Q: What surface of the target, peptide deformylase, does this minibinder cover?

Target: MNEADFSGAAATAQATPILIAPQAVLRQKGRVVRPEDMAALREGLPGMFAAMYQAPGIGLAAPQIGISMRYAIVDLGEEDAREPIVLINPEIISESEVLHSREEGCLSLPNQYAEVVRPEAVRVRYTSLAGEQIERDVDGLLATCIQHEIDHLDGVLFVDHLSALRRNMILRRLAKEQKAKRG

Starting binder: GVTLVPIPDENQPGVTGYVGIEEVDGEEKFLLYYEYPDGTYSEELSDADDFSEEFKADIRRRVQAAAEAQQ

In silico complex, binder last:
Amino acid sequence: MNEADFSGAAATAQATPILIAPQAVLRQKGRVVRPEDMAALREGLPGMFAAMYQAPGIGLAAPQIGISMRYAIVDLGEEDAREPIVLINPEIISESEVLHSREEGCLSLPNQYAEVVRPEAVRVRYTSLAGEQIERDVDGLLATCIQHEIDHLDGVLFVDHLSALRRNMILRRLAKEQKAKRG
Amino acid sequence: GVTLVPIPDENQPGVTGYVGIEEVDGEEKFLLYYEYPDGTYSEELSDADDFSEEFKADIRRRVQAAAEAQQ
Repeated sequence: MNEADFSGAAATAQATPILIAPQAVLRQKGRVVRPEDMAALREGLPGMFAAMYQAPGIGLAAPQIGISMRYAIVDLGEEDAREPIVLINPEIISESEVLHSREEGCLSLPNQYAEVVRPEAVRVRYTSLAGEQIERDVDGLLATCIQHEIDHLDGVLFVDHLSALRRNMILRRLAKEQKAKRG
Repeated sequence: GVTLVPIPDENQPGVTGYVGIEEVDGEEKFLLYYEYPDGTYSEELSDADDFSEEFKADIRRRVQAAAEAQQ
């Protein structure tokens, strides 16, 4: 099965619960995905894509569903034209000098948003579901999304890029909102 | 109107951040204002209870001192 098959399987899969900060696994560095991990990884992909699509979101990293391993999914496509990417063991191998700001949110910090400054473009290296080593130059929203997801694999949340003031404000607001939902 | 003081621990390259205090409909709000290296900016009014009491006391003191220096 390829990326499109797993993305399509999300339609009938049960969405895997997404963990909310400050869950400890969100602060762990994920371990490298090895060949013996691939069967379990693939088995979990339909639920992972379902979680991302139903939230909705454009990216989701394995730690966000409780798995401390170095893989993530991204899909910037519309509902009728999906463009799924599975990033296995991704790493950024170069960054543009040009920076830009973009409003970011995170499924593990619901209803929280902030402008984050990042390289406008990156070159990313990763392994595909087929086992192929891929290097890509990406820019714009895709570059932002991939950098955001790779951060998760290192236990870094988007608020960590902000001042301590703003990060603490956001985390405090999140905690209040999560407490109110439990009621 | 609003007196702004710098946010002293801004991490992001080329970002300038400020905080001030504003009363909106009888409630104290904290105004966050940021300028970004690509020429964009953002503003946010946050509820006072999004901050620790210790932090709020510090910002009130710094805003008062800055306002007095402007007189």

A: It covers the target's strand residues L99 to S101 and E115 to V117, and a mostly helical stretch from D160 to K176. That stretch offers nonpolar L162, L165 and M169 alongside positively charged R166, R172, R173 and K176. The binder has 71 residues, so every higher number belongs to the target. All structures and binding outcomes here are computer predictions, not measurements.

Q: Each mutant is compared with the parent, the best design so far. What does F51M do?

A: It is predicted to be very harmful. In the parent, this loop phenylalanine rests against the target's L165 and M169. With methionine, the binder cannot be placed reliably, which suggests that a flexible chain is a poor substitute for the ring.

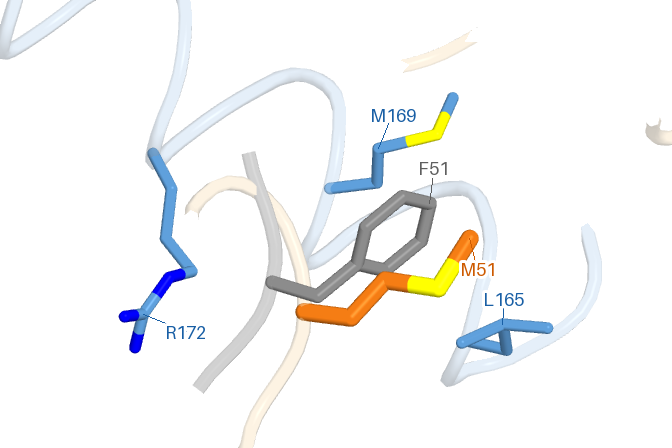
F51M near the target's L165, M169 and R172, with the old side chain gray, the new one orange and target residues blue. The close-ups each come from a single predicted structure, whose polar contacts are dashed; the description keeps to bonds found in a majority of the models.

Q: What about Q12H+E44M?

A: The pair is predicted to be harmful. Binder Q12 hydrogen-bonds to the backbone of E115 and V117 and nestles against V117, H161 and L162; histidine keeps only the V117 packing. On strand 4, methionine gives up E44's salt bridges to R166 and R173. Either loss could be responsible.

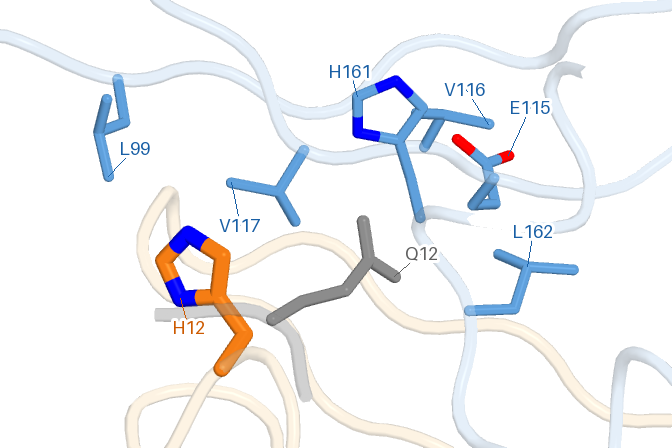
Q12H with the target's E115, V117, H161 and L162.

Q: And D38H+D50W?

A: This mutant is predicted to be harmful. Histidine trades D38's hydrogen bonds to S101 for bonding to the L99 backbone. Tryptophan spreads along the target helix but loses D50's salt bridge to K176, and E44's bridge to R166 goes too. Broader packing apparently does not repay the polar losses.

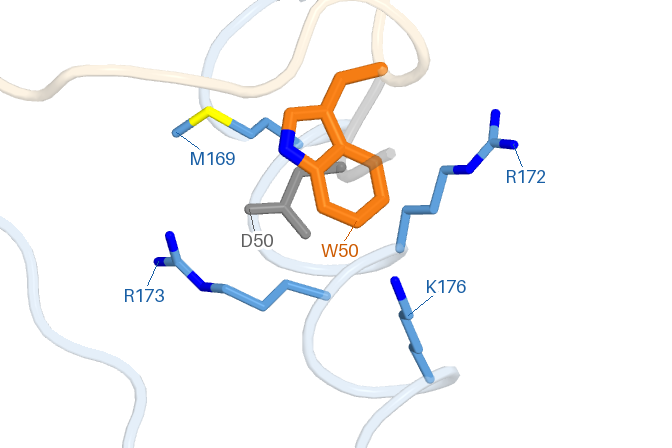
D50W with the target's M169, R172, R173 and K176.

Q: How does E44L fare alone?

A: Leucine is predicted to be harmful here. It reaches M169 but cannot pair with R166 and R173, so a negative charge probably suits this spot better than a greasy side chain.

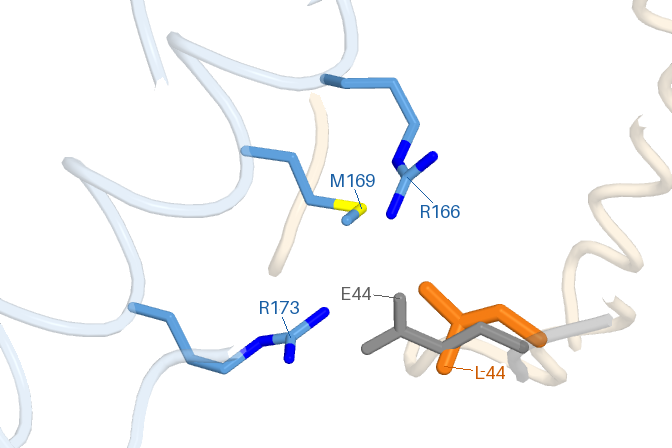
E44L with the target's R166, M169 and R173.

Q: What happens with N11P+F51D?

A: Together they are predicted to be harmful. Proline lies against L162 and S163 but lacks N11's hydrogen bond to the L162 backbone. Aspartate abandons F51's nonpolar contacts with L165 and M169 and only grazes R172. Their separate costs are unknown.

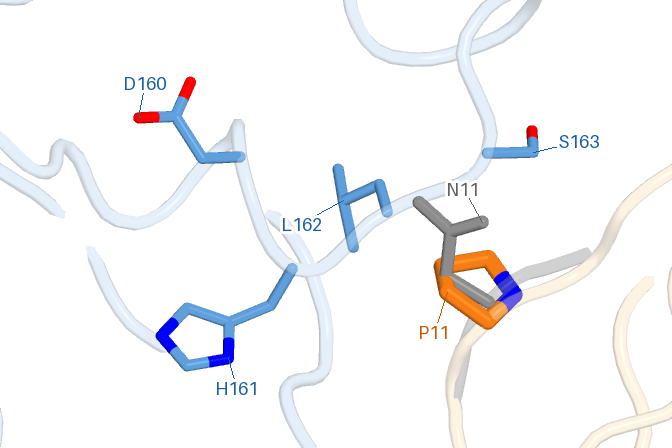
N11P with the target's D160, H161, L162 and S163.

Q: What about F51W?

A: The larger ring is predicted to be harmful. It still meets L165 and M169, but binder I7 loses L165, D49 stops packing against K176, and E44 loses its bridge to R166. The extra bulk may shift the binder's fit.

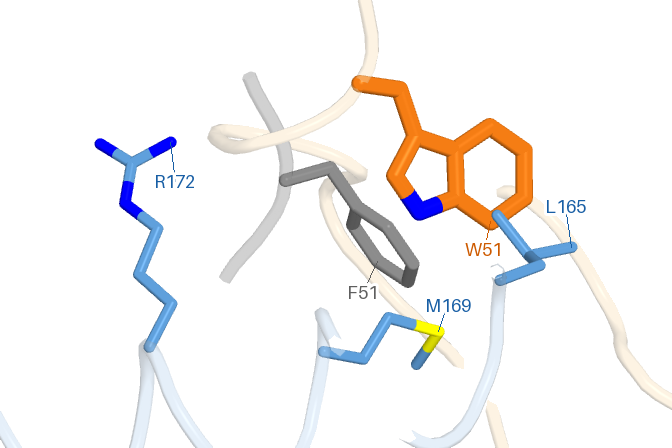
F51W with the target's L165, M169 and R172.

Q: And N11Q+Q12L?

A: That combination is predicted to be severely harmful, leaving no trustworthy placement of the binder. Both original amides hydrogen-bond to target backbone. Lengthening one and making the other nonpolar plausibly unseats this loop, though neither mutation is isolated.

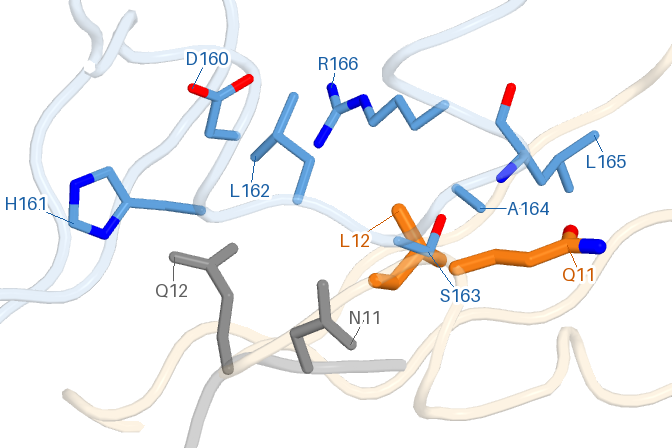
N11Q+Q12L laid onto the parent's pose, beside target residues D160 to R166.

Q: What does V15Q do?

A: It is predicted to be harmful. Either side chain only brushes V117 from this loop position. Elsewhere, binder Y36 gains V117, D50 shifts from R173 to M169, and D49 loses packing with K176, but these changes offer no clear explanation.

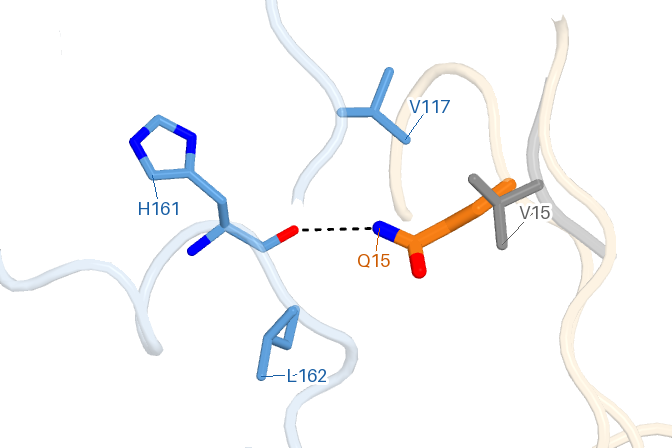
V15Q with the target's V117, H161 and L162.

Q: How about T40K?

A: This mutation is predicted to be helpful, and the mutant becomes the parent. On strand 4, threonine hydrogen-bonds to S101, whereas lysine bonds to that residue's backbone. Binder D9 and E10 also settle against S163, with E10 bonding to the A164 backbone, so the benefit may partly reflect a better seated loop.

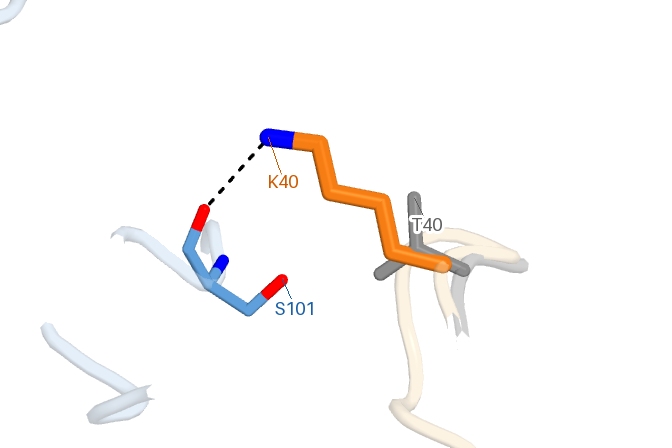
T40K with the target's S101.

Q: With K40 in place, what does Y36H do?

A: Histidine is predicted to be harmful at this strand 3 position. It keeps tyrosine's contacts with S101 and E115 but loses the hydrogen bond to R166, probably because it lacks the reach of the tyrosine hydroxyl.

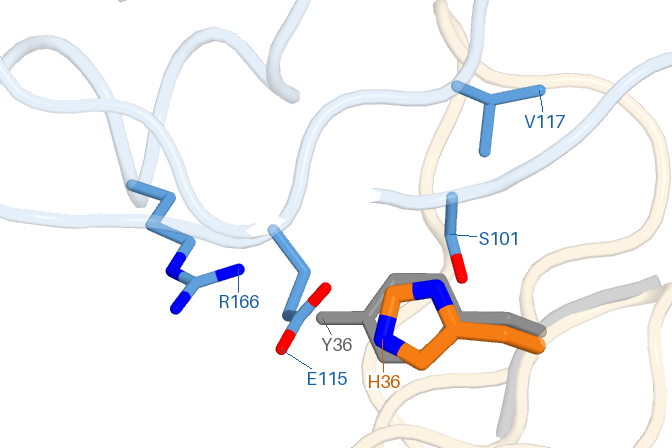
Y36H with the target's S101, E115, V117 and R166.

Q: And D50Y?

A: It is predicted to be harmful. Tyrosine touches M169 and R173 but forfeits the K176 salt bridge, while binder E10 and N11 lose hydrogen bonds to target backbone. As in the D50W-containing mutant, a ring seems a poor exchange for the charge.

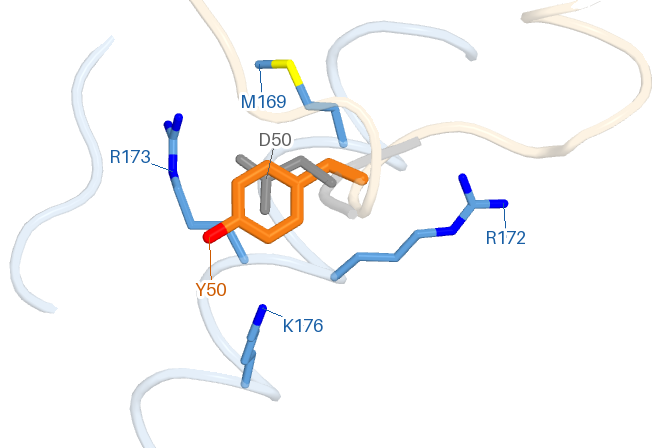
D50Y with the target's M169, R172, R173 and K176.

Q: What comes of D38F+F51Y?

A: The pair is predicted to be harmless but no real gain, so the parent stays. Phenylalanine loses D38's hold on H100 and S101. Tyrosine preserves the L165 and M169 contacts and bonds through its backbone to R172, while binder K40 gains a salt bridge to E115. Gains and losses may cancel.

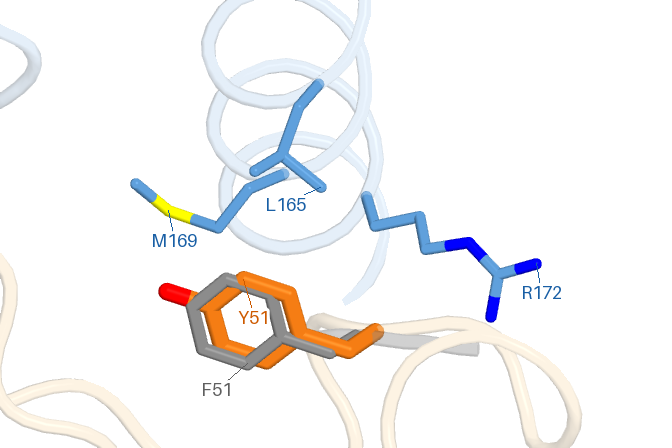
F51Y with the target's L165, M169 and R172.

Q: What about Y41S+S46V?

A: These strand 4 mutations are predicted to be helpful together, and both carry forward. Position 41 has no lasting target contact before or after. S46 only skims M169 and R173, whereas valine sits against M169, although binder L32 loses that methionine and D47 loses a bridge to K176. The new nonpolar contact is a plausible cause, but Y41S may contribute.

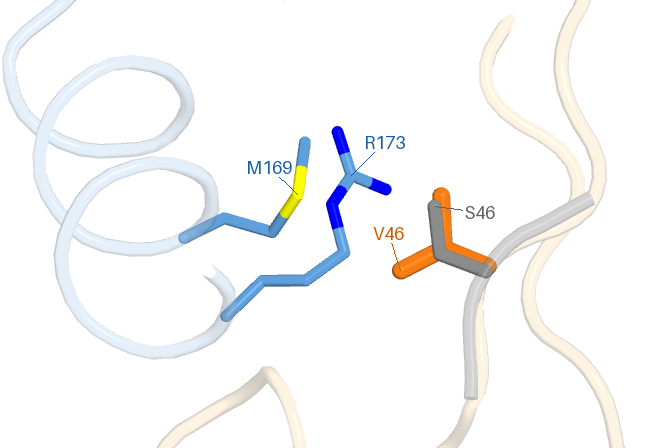
S46V with the target's M169 and R173.

Q: And P6E?

A: It is predicted to be harmless, changing little, and is not kept. Neither proline nor glutamate consistently reaches the target from this strand 1 position.

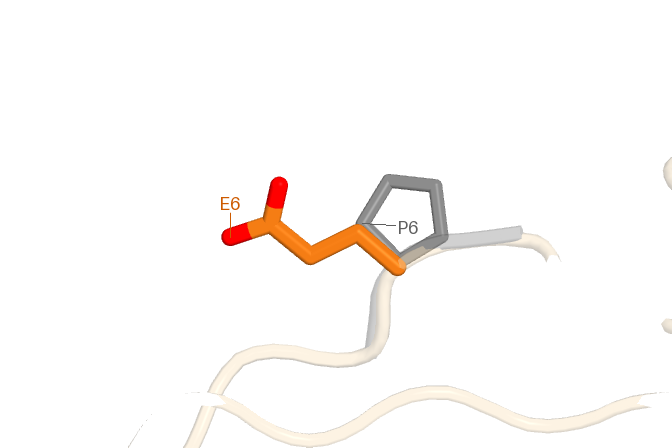
P6E, with no target residue close enough to draw.

Q: How does Y34T+F51Y fare?

A: This mutant is predicted to be very harmful. On strand 3, threonine keeps Y34's contact with R166 and adds a hydrogen bond, and Y51 still meets L165 and M169. Farther off, binder D9 and E10 lose S163 and E10 loses A164, though other contacts form. The contacts do not explain so large a drop. Since F51Y is tolerated alongside D38F, suspicion falls on losing the Y34 ring, without proof.

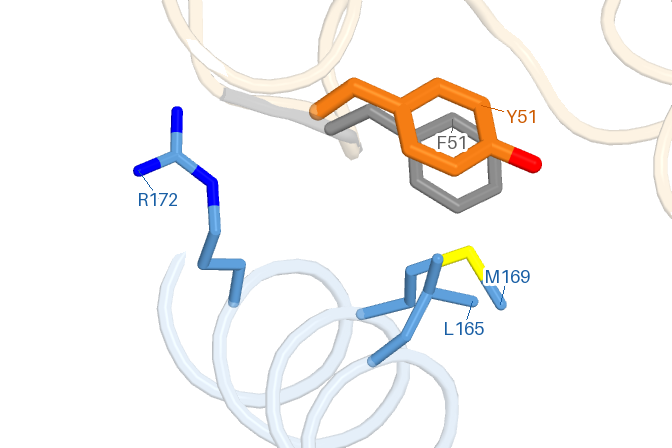
F51Y with the target's L165, M169 and R172.

Q: What about D9T+K40S?

A: The two are predicted to be harmful in combination. Threonine retains little of D9's contact with S163, and serine bonds to S101 without lysine's link to its backbone. Binder E10 and Q12 gain bonds to the S163 backbone, but Q12 leaves V117 and N11 loses packing with L162, a rearrangement that may be costly.

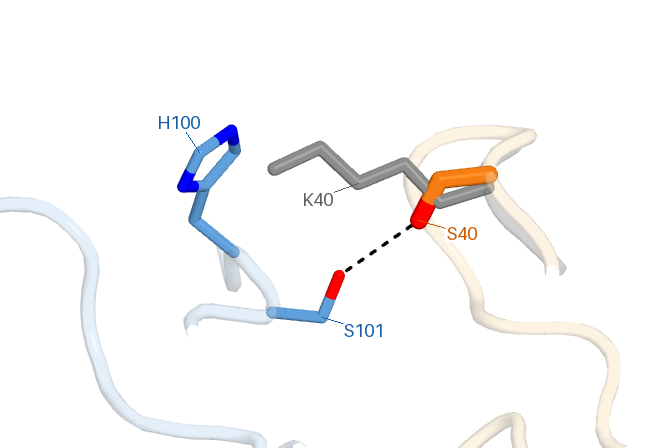
K40S with the target's H100 and S101.

Q: And S52A+F55N?

A: This pair is predicted to be helpful and gives the new parent. Local contacts hardly explain why: loop position 52 still only grazes R172, and position 55, on the binder's helix, still touches L165. Elsewhere, E44 gains a salt bridge to R166, and D49 exchanges its K176 salt bridge for a hydrogen bond from its own backbone. The effect may be indirect, and neither mutation can be credited alone.

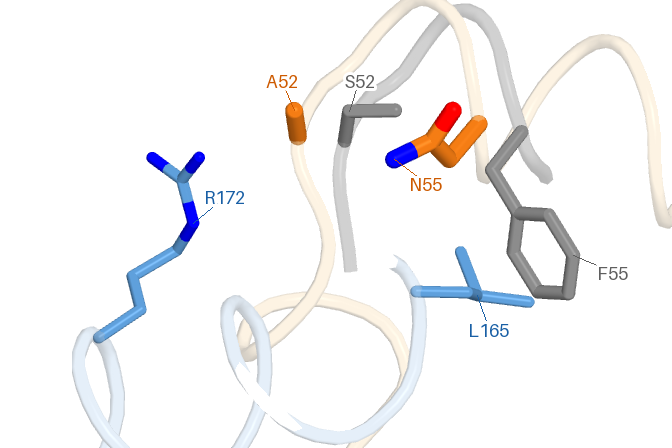
S52A+F55N with the target's L165 and R172.

Q: Which design is best overall?

A: The one carrying T40K+Y41S+S46V+S52A+F55N. It is predicted to bind far better than the start, with a confidently modelled interface.

Final binder: GVTLVPIPDENQPGVTGYVGIEEVDGEEKFLLYYEYPDGKSSEELVDADDFAEENKADIRRRVQAAAEAQQ

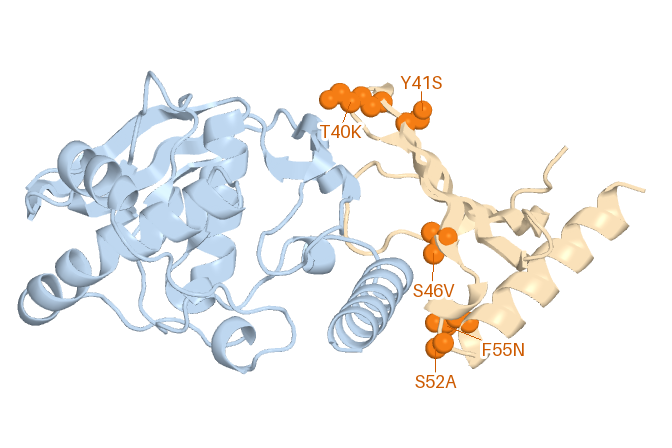
The final complex, with the target pale blue, the binder pale orange and side chains that differ from the start as orange spheres.

Q: So what does this target want from a binder?

A: Along the target helix, the predictions favor nonpolar contacts bordered by acids. Binder F51 covers L165 and M169, supported by V46 and N55, while E44 pairs with R166 and R173, and D50 with K176. Position 51 seems to need a ring of about phenylalanine's size.

Toward the target's strands, they favor K40 bonding to the S101 backbone and tyrosine at 36, with Y34 against nearby R166. D38 also holds S101, though it is replaceable in one pairing. The loop from D9 to Q12 appears to need polar side chains, particularly the amides that bond to the backbone of L162 and V117.

The predictions argue against methionine or tryptophan at 51, histidine at 36, glutamine at 15, disturbing those loop amides, and trading the acids at 44 and 50 for hydrophobic bulk.